Changing a minibinder against a Thermoplasmata nucleoside deaminase

The target was a nucleoside deaminase from Thermoplasmata, possibly a single domain of it: MADDRELLEMAVQEALDGIRAGDGGPFGCVIAKDGVIIAKGHNRVLIDKDPTAHGEVVAIRRACDALGTIDLSDCTLYTSAEPCPMCRAAICWAKIGKVFYAASMKDVDELLGFKDLTMAESLVRGEDIVASEQMDVDGKLLPLQEYKSMQGTIY

The starting binder was this: MHRIEARPIDLDDPDIRNVVARVLDADGEQVAYLVVEFDPDGRVLREADKAPEDRAEEFDDELRARAVRAADRVARQ

The two are predicted to dock like this:
């Protein structure tokens, strides 16, 4: 508990460092394994011109690079603000076992107007935010079949 | 024949000396990783490792000790 609190406070400090550098919004993240810090990251959306460069995504990429794996299942993620839907999916894909967050989506919305909560509600209800259409193109299964035949890793 | 690649974890904080040691087999595939936090005196404060279930027996105590020593050498640089 004391170690988790300290690591969460470090995520908050990472958020402060990020906005002071002008890198992006006020969001920071720390990833640790059994109390050993593996990675830190903060929002870099503005400086990298990358709308997906949220603190959690940056930290996950750095952790995987450092550890040489895509599997963070024994790691804990500490984030300064409640993860948006994109980051929740990224956390799931990384198999992260536990998340702590400080500010809620409601806090972020009320202070700054970032609309993560609105997007999260739409996705939970299964609403199409972006129109999608399947096309039955020739060869649509070929990449899947080839991956299977080469015994591609399922992750 | 296993190879160990150790490097500092870049946390942009001179007060934190964490090192990752990656353990590779002869084909270059990762068998395990070890992460170590060193205190200011150079002693191991915390360590943790992971090996996939199908590689866990391969990552034995001798190989783990080699990984810790590799991490220690990096931390002293």
């Amino acid at each position: 508990m004391a170690d988790d609190r300290e690591l969460l406070e470090m995520a908050v400090q990472e958020a402060l460092d990020g906005i002071r550098a002008g890198d992006g919004g006020p969001f920071g993240c720390v990833i640790a394994k059994d109390g050993v810090i593996i990675a830190k990251g903060h929002n870099r959306v503005l400086i990298d011109k990358d709308p997906t460069a949220h603190g959690e995504v940056v930290a996950i990429r750095r952790a995987c690079d450092a550890l040489g794996t895509i599997d963070l299942s024994d790691c804990t993620l500490y984030t300064s603000a409640e993860p948006c839907p994109m980051c929740r999916a990224a956390i799931c894909w990384a198999k992260i076992g536990k998340v702590f967050y400080a500010a809620s989506m409601k806090d972020v919305d009320e202070l700054l107007g970032f609309k993560d909560l609105t997007m999260a509600e739409s996705l939970v209800r299964g609403e199409d935010i972006v129109a999608s259409e399947q096309m039955d193109v020739d060869g649509k299964l070929l990449p899947l079949q080839e991956y299977k035949s080469m015994q591609g890793t399922i992750y | 024949m296993h190879r160990i690649e150790a490097r500092p974890i870049d946390l942009d904080d001179p007060d934190i000396r964490n090192v990752v040691a990656r353990v590779l087999d002869a084909d270059g595939e990762q068998v395990a990783y070890l992460v170590v936090e060193f205190d200011p005196d150079g002693r191991v404060l915390r360590e943790a490792d992971k090996a996939p279930e199908d590689r866990a027996e391969e990552f034995d105590d001798e190989l783990r000790a080699r990984a810790v020593r590799a991490a220690d050498r990096v931390a002293r640089q």

All structures and effects described here are predictions from a structural model, plausible but never measured.

1. Y to W at position 33 was worth a look, because it improved predicted binding. On the binder's third strand, Y33 had packed against target K33 and L67. The larger indole kept both and reached target I38 too, probably covering that greasy patch more fully. Binder K50 also gained a salt bridge to target D74, while binder I9 and E37 lost some packing and A48 shifted from target D34 to V36. This variant became the baseline.

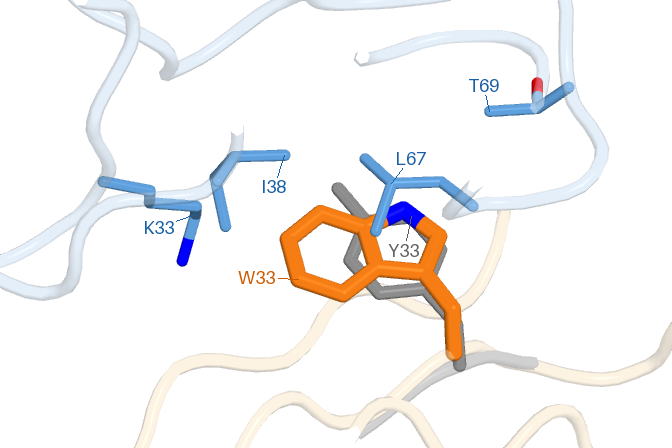
Y to W at binder position 33, with the old side chain in gray, the new one in orange, and target K33, I38, L67 and T69 in blue. Throughout, dashed lines are the polar contacts of just the one model drawn; the description keeps to bonds found in a majority of the models.

2. I to M at position 16 yielded a binder predicted to be on a par with the baseline. In a binder loop, I16 only grazed target M10 and I37, whereas the longer methionine packed against both. Binder R7 also recovered a hydrogen bond to the backbone of target D65. Those extra contacts brought no evident benefit, and the baseline stayed.

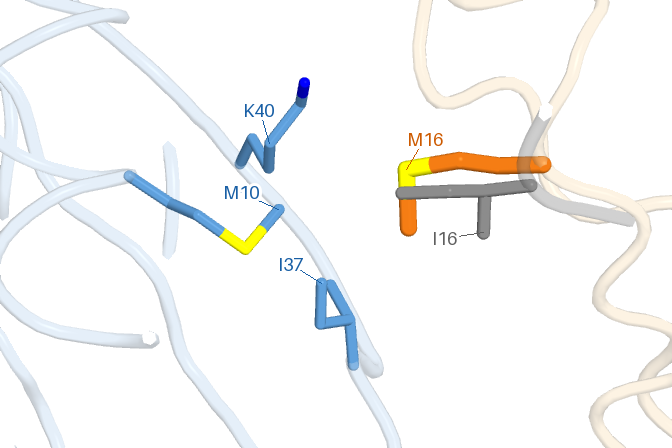
I to M at binder position 16, with target M10, I37 and K40.

3. In the variant with I to V at position 16, R to M at 22 and D to E at 49, the modelled interaction was weakened. The shorter V16 had no lasting contact with the target. On the second strand, R22 had lain against target L67 and G68, but M22 kept only L67. On the fourth, E49 retained the backbone hydrogen bond to target K33. Reduced packing at 16 or 22 may have been the cost, though neither was isolated. The variant was dropped.

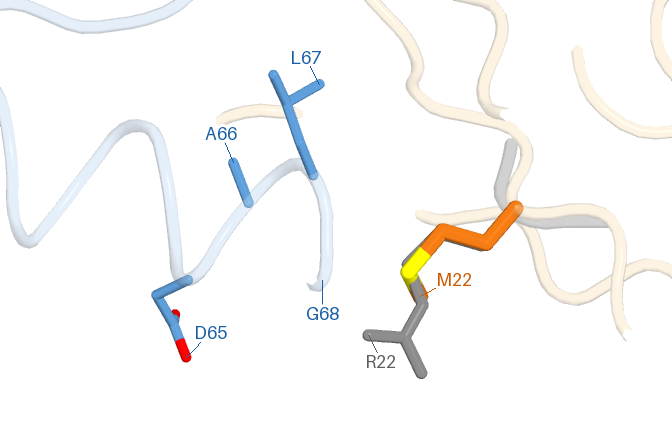
R to M at binder position 22, with target D65, A66, L67 and G68.

4. W to E at position 33, E to R at 37 and K to Q at 50 made an instructive set, because predicted binding fell sharply. The model could not place this binder reliably, so only the old contacts offered clues. W33 had covered target K33, I38 and L67, a largely hydrophobic surface ill suited to a carboxylate. K50 had hydrogen-bonded to target S73 and paired with D74, a salt bridge that glutamine cannot make. E37 had only brushed target G35 and V36. The first two changes seemed the likelier causes, and the baseline stood.

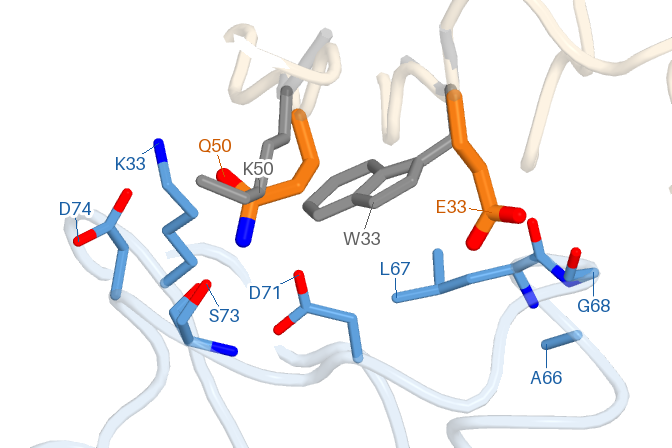
W to E at binder position 33 and K to Q at 50, laid onto the earlier design's pose, with target K33, A66, L67, G68, D71, S73 and D74.

5. D to E at position 49, applied alone, gave a binder of about the same predicted strength. Both residues hydrogen-bonded to target K33 through their backbone, which presumably made side-chain length unimportant. The change was not kept, but it pointed to positions 16 and 22 as the source of the loss in round 3.

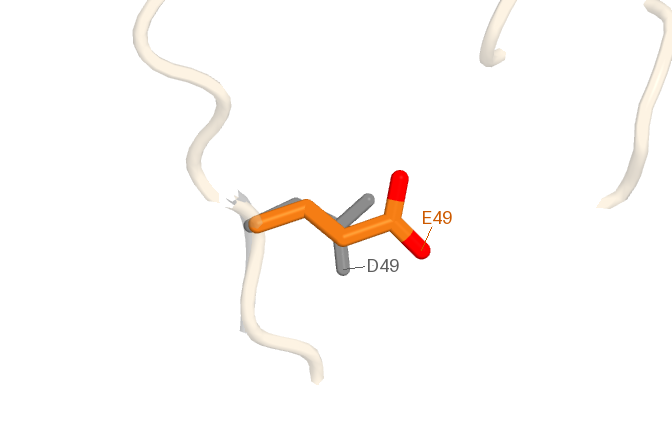
D to E at binder position 49, with no target residue close enough to be drawn.

6. With Q to N at position 30, the computed interaction was preserved. From a binder loop, Q30 had hydrogen-bonded to the backbone of target L67 and packed on G68. The shorter amide hydrogen-bonded to the backbone of both instead. Either amide apparently suited this spot, where a target helix ends and leaves backbone groups available. Q30 stayed.

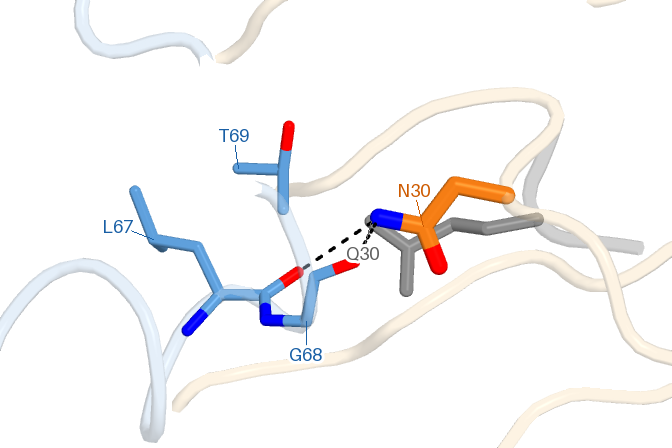
Q to N at binder position 30, with target L67, G68 and T69.

7. I to M at position 16, W to F at 33 and R to F at 46 deserved a look, because together they badly impaired predicted binding. No trustworthy complex emerged. Since M16 had been harmless alone, suspicion fell on the phenylalanines. F33 offered a smaller ring for target K33, I38 and L67, and F46 replaced a flexible, charged fourth-strand residue that had rested on target M1 and V36. Their shares could not be separated, and the set was discarded.

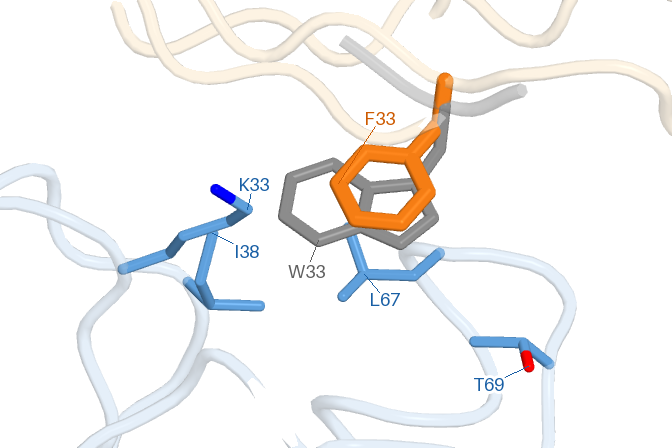
W to F at binder position 33, with target K33, I38, L67 and T69.

8. E to L at position 47, P to A at 52 and A to N at 75 yielded a binder predicted to be tighter. On the fourth strand, L47 only skimmed target D34 and V36, as E47 had. Position 52, in a loop, and position 75, in the helix, made no sustained target contact before or after. The bond from binder R7 to the target D65 backbone returned, but it had also done so in rounds 2, 3, 5 and 6 without a gain. Removing a negative charge near target D34 may have helped, but the contacts did not explain the result. All three changes entered the baseline.

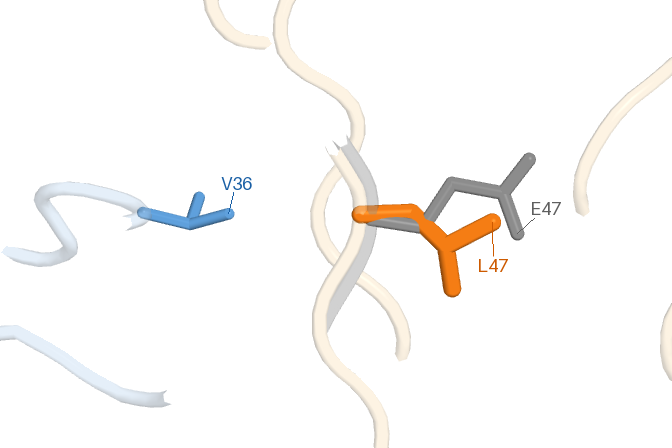
E to L at binder position 47, with target V36.

9. In the variant with L to W at position 11, the predicted interaction became weaker. From a binder loop, L11 had nestled against I37, A39 and K40 on a target strand and made a backbone hydrogen bond to K40. Tryptophan still packed on I37 and K40 but lost A39 and the hydrogen bond. Its bulk probably kept the loop from lying close, and L11 was retained.

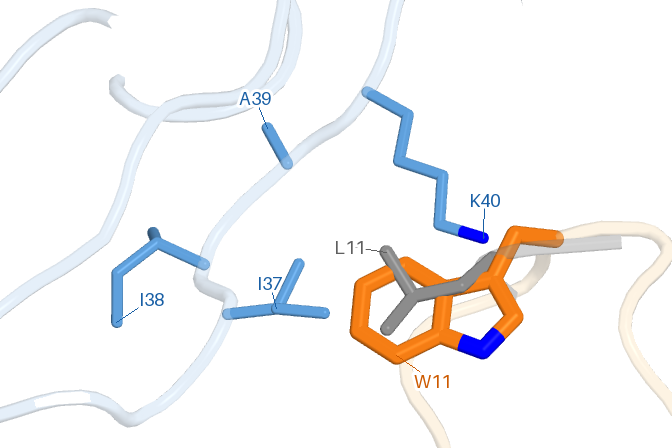
L to W at binder position 11, with target I37, I38, A39 and K40.

10. L to K at position 11, D to P at 13 and N to G at 18 merited attention, because they greatly reduced predicted binding. K11 gave up the leucine's packing and hydrogen bond and hardly reached target K40, whose charge may have repelled it. P13 lost the salt bridge from binder D13 to that lysine. G18, on the second strand, lost the asparagine's hydrogen bond to the target I37 backbone. Binder E37 picked up contacts with target V36 and I37, evidently too little to compensate. None of these changes was kept.

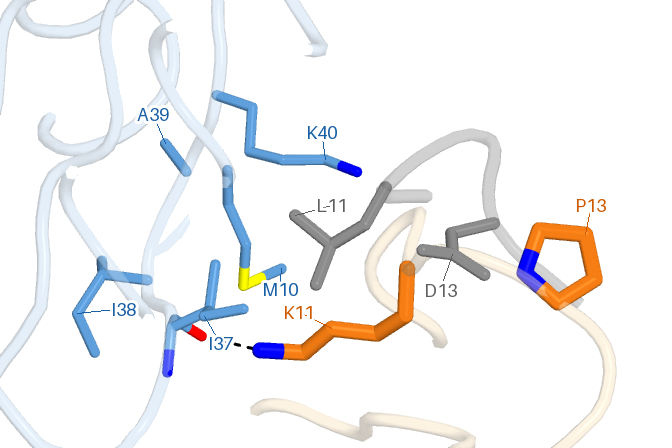
L to K at binder position 11 and D to P at 13, with target M10, I37, I38, A39 and K40.

11. R to Y at position 22, Q to R at 30 and A to F at 48 gave a binder expected to be far looser. Its placement was too uncertain to read contacts from. Previously, R22 and Q30 had held the target around L67 and G68, while the small A48 on the fourth strand sat against target K33 and V36. All three replacements were bulkier or longer, so crowding was a possible cause. The baseline was unchanged.

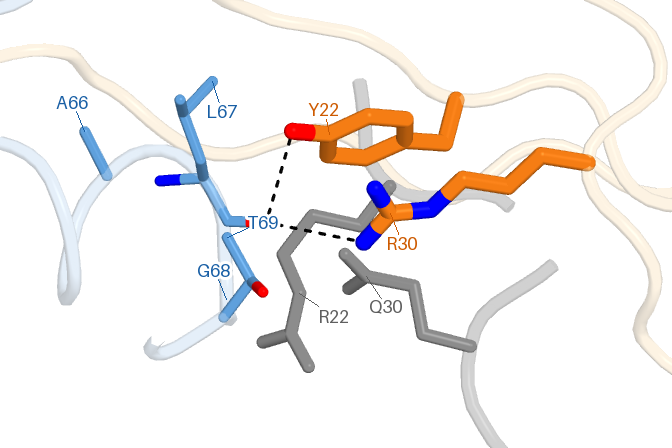
R to Y at binder position 22 and Q to R at 30, with target A66, L67, G68 and T69.

12. With L to M at position 47, the modelled interaction held about level. Methionine, like leucine, made only glancing contact with target D34 and V36. That fitted a peripheral position where either uncharged, flexible side chain would do, and L47 remained.

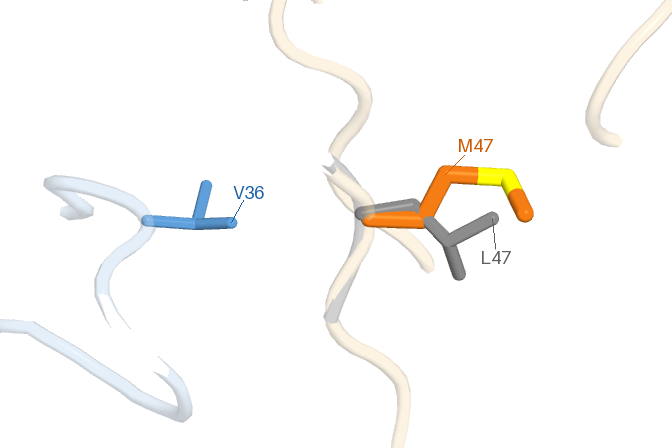
L to M at binder position 47, with target V36.

13. I to Q at position 9, R to S at 22 and K to N at 50 were worth examining, because predicted binding dropped steeply. The loop residue I9 had scarcely met target I38, and Q9 hydrogen-bonded to its backbone. However, S22 lost the packing on target L67 and G68, and N50 exchanged its hold on target S73 and D74 for a faint touch on K33. Binder R7 also lost its salt bridge to target D65. A few new contacts elsewhere apparently could not replace the reach and charge of the long basic residues, and the variant was set aside.

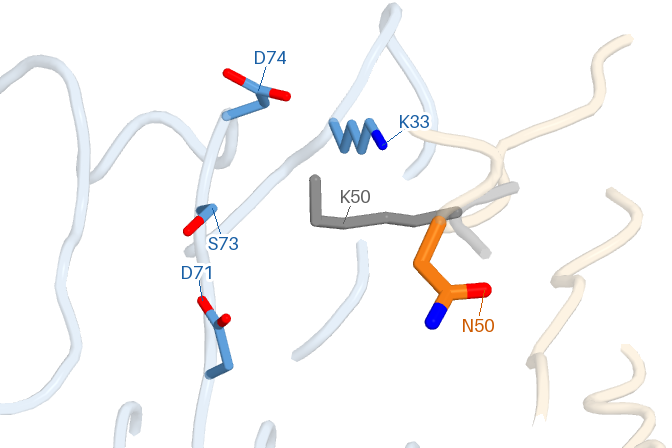
K to N at binder position 50, with target K33, D71, S73 and D74.

14. I to Y at position 9, V to T at 20 and Q to M at 30 produced a much looser binder in the model. Y9 gained packing on target A39 and A66. On the second strand, V20 had packed against target L67, but the polar T20 packed on A66 and hydrogen-bonded to its backbone. M30 touched target G68 but lacked the amide that had bonded to the L67 backbone. Binder R7 lost its salt bridge to target D65, and binder L11 lost target A39. The new contacts seemed to have displaced more useful ones, and the baseline was kept.

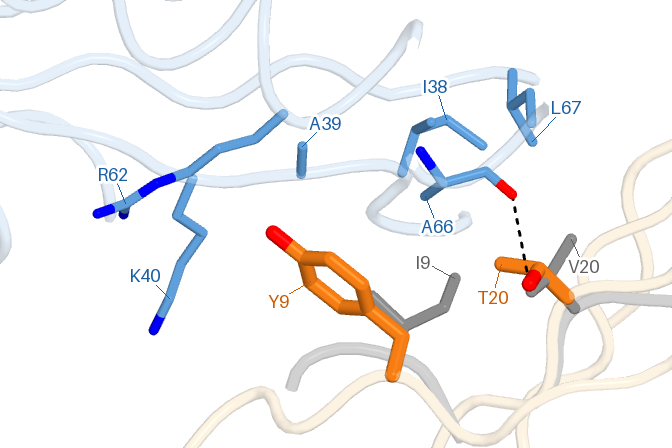
I to Y at binder position 9 and V to T at 20, with target I38, A39, K40, R62, A66 and L67.

15. In the variant with R to L at position 22, Q to M at 30 and L to Y at 47, the predicted interaction was severely weakened. The model found no dependable arrangement. R22 had spanned target L67 and G68, Q30 had bonded to the L67 backbone, and L47 had been marginal. Purely greasy side chains at 22 and 30 may have suited the exposed backbone there poorly, although Y47 could also have contributed. Nothing was carried forward.

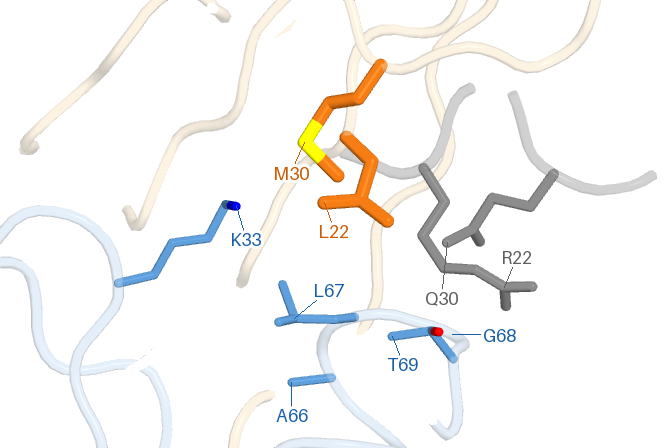
R to L at binder position 22 and Q to M at 30, with target K33, A66, L67, G68 and T69.

16. N to I at position 18 was worth a look, because by itself it cut predicted binding drastically. N18 had hydrogen-bonded to the backbone of target I37, whereas isoleucine could only pack against that residue. Binder V35 also lost its packing on target I38, and an extra bond from binder Q30 to the target G68 backbone did not make up for it. Despite its hydrophobic side chains, this target strand apparently needed a polar partner for its backbone, consistent with round 10. N18 stayed.

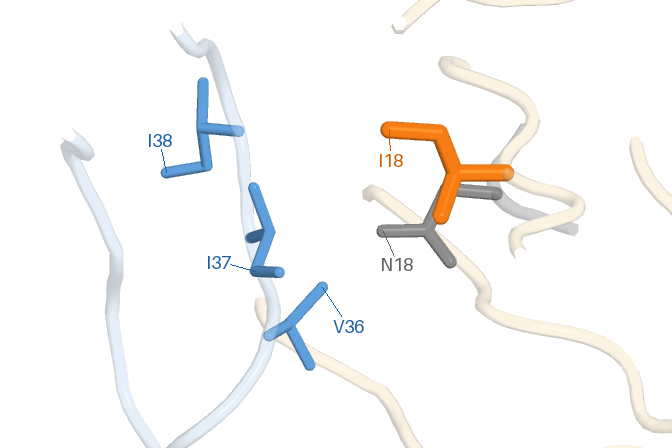
N to I at binder position 18, with target V36, I37 and I38.

The best design overall came from round 8, combining Y to W at position 33, E to L at 47, P to A at 52 and A to N at 75. It was predicted to bind better than the start, with a confidently modelled interface: MHRIEARPIDLDDPDIRNVVARVLDADGEQVAWLVVEFDPDGRVLRLADKAAEDRAEEFDDELRARAVRAADRVNRQ

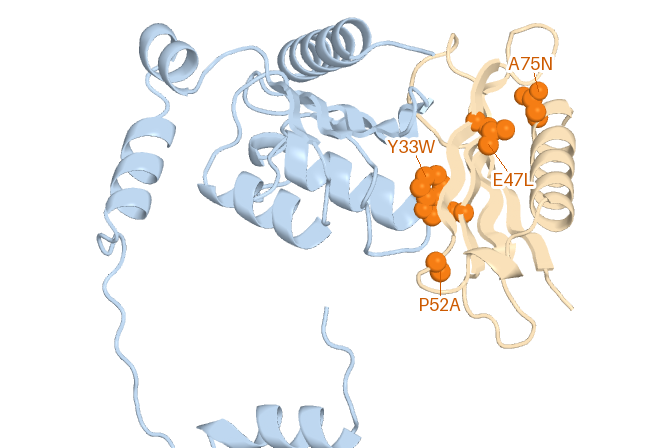
The whole final complex, with the target in pale blue, the binder in pale orange and the side chains that differ from the start as orange spheres.

For this target, the predictions favored a large aromatic at binder position 33, with tryptophan covering target K33, I38 and L67 and small hydrophobic residues around it at 20, 35 and 48. Along the target strand, they favored leucine at 11 for I37, A39 and K40, and asparagine at 18 for the I37 backbone. Single changes supported the choices at 11, 18 and 33, and showed that either amide served at 30. Less directly, the models favored keeping binder R22 against target L67 and G68, and the salt bridges from binder R7, D13 and K50 to target D65, K40 and D74. Positions 16, 47 and 49 tolerated conservative swaps. The predictions argued against extra bulk at 11 and a hydrophobic replacement at 18 and, on evidence from combined changes only, against shrinking or charging position 33 or removing the basic residues at 22 and 50.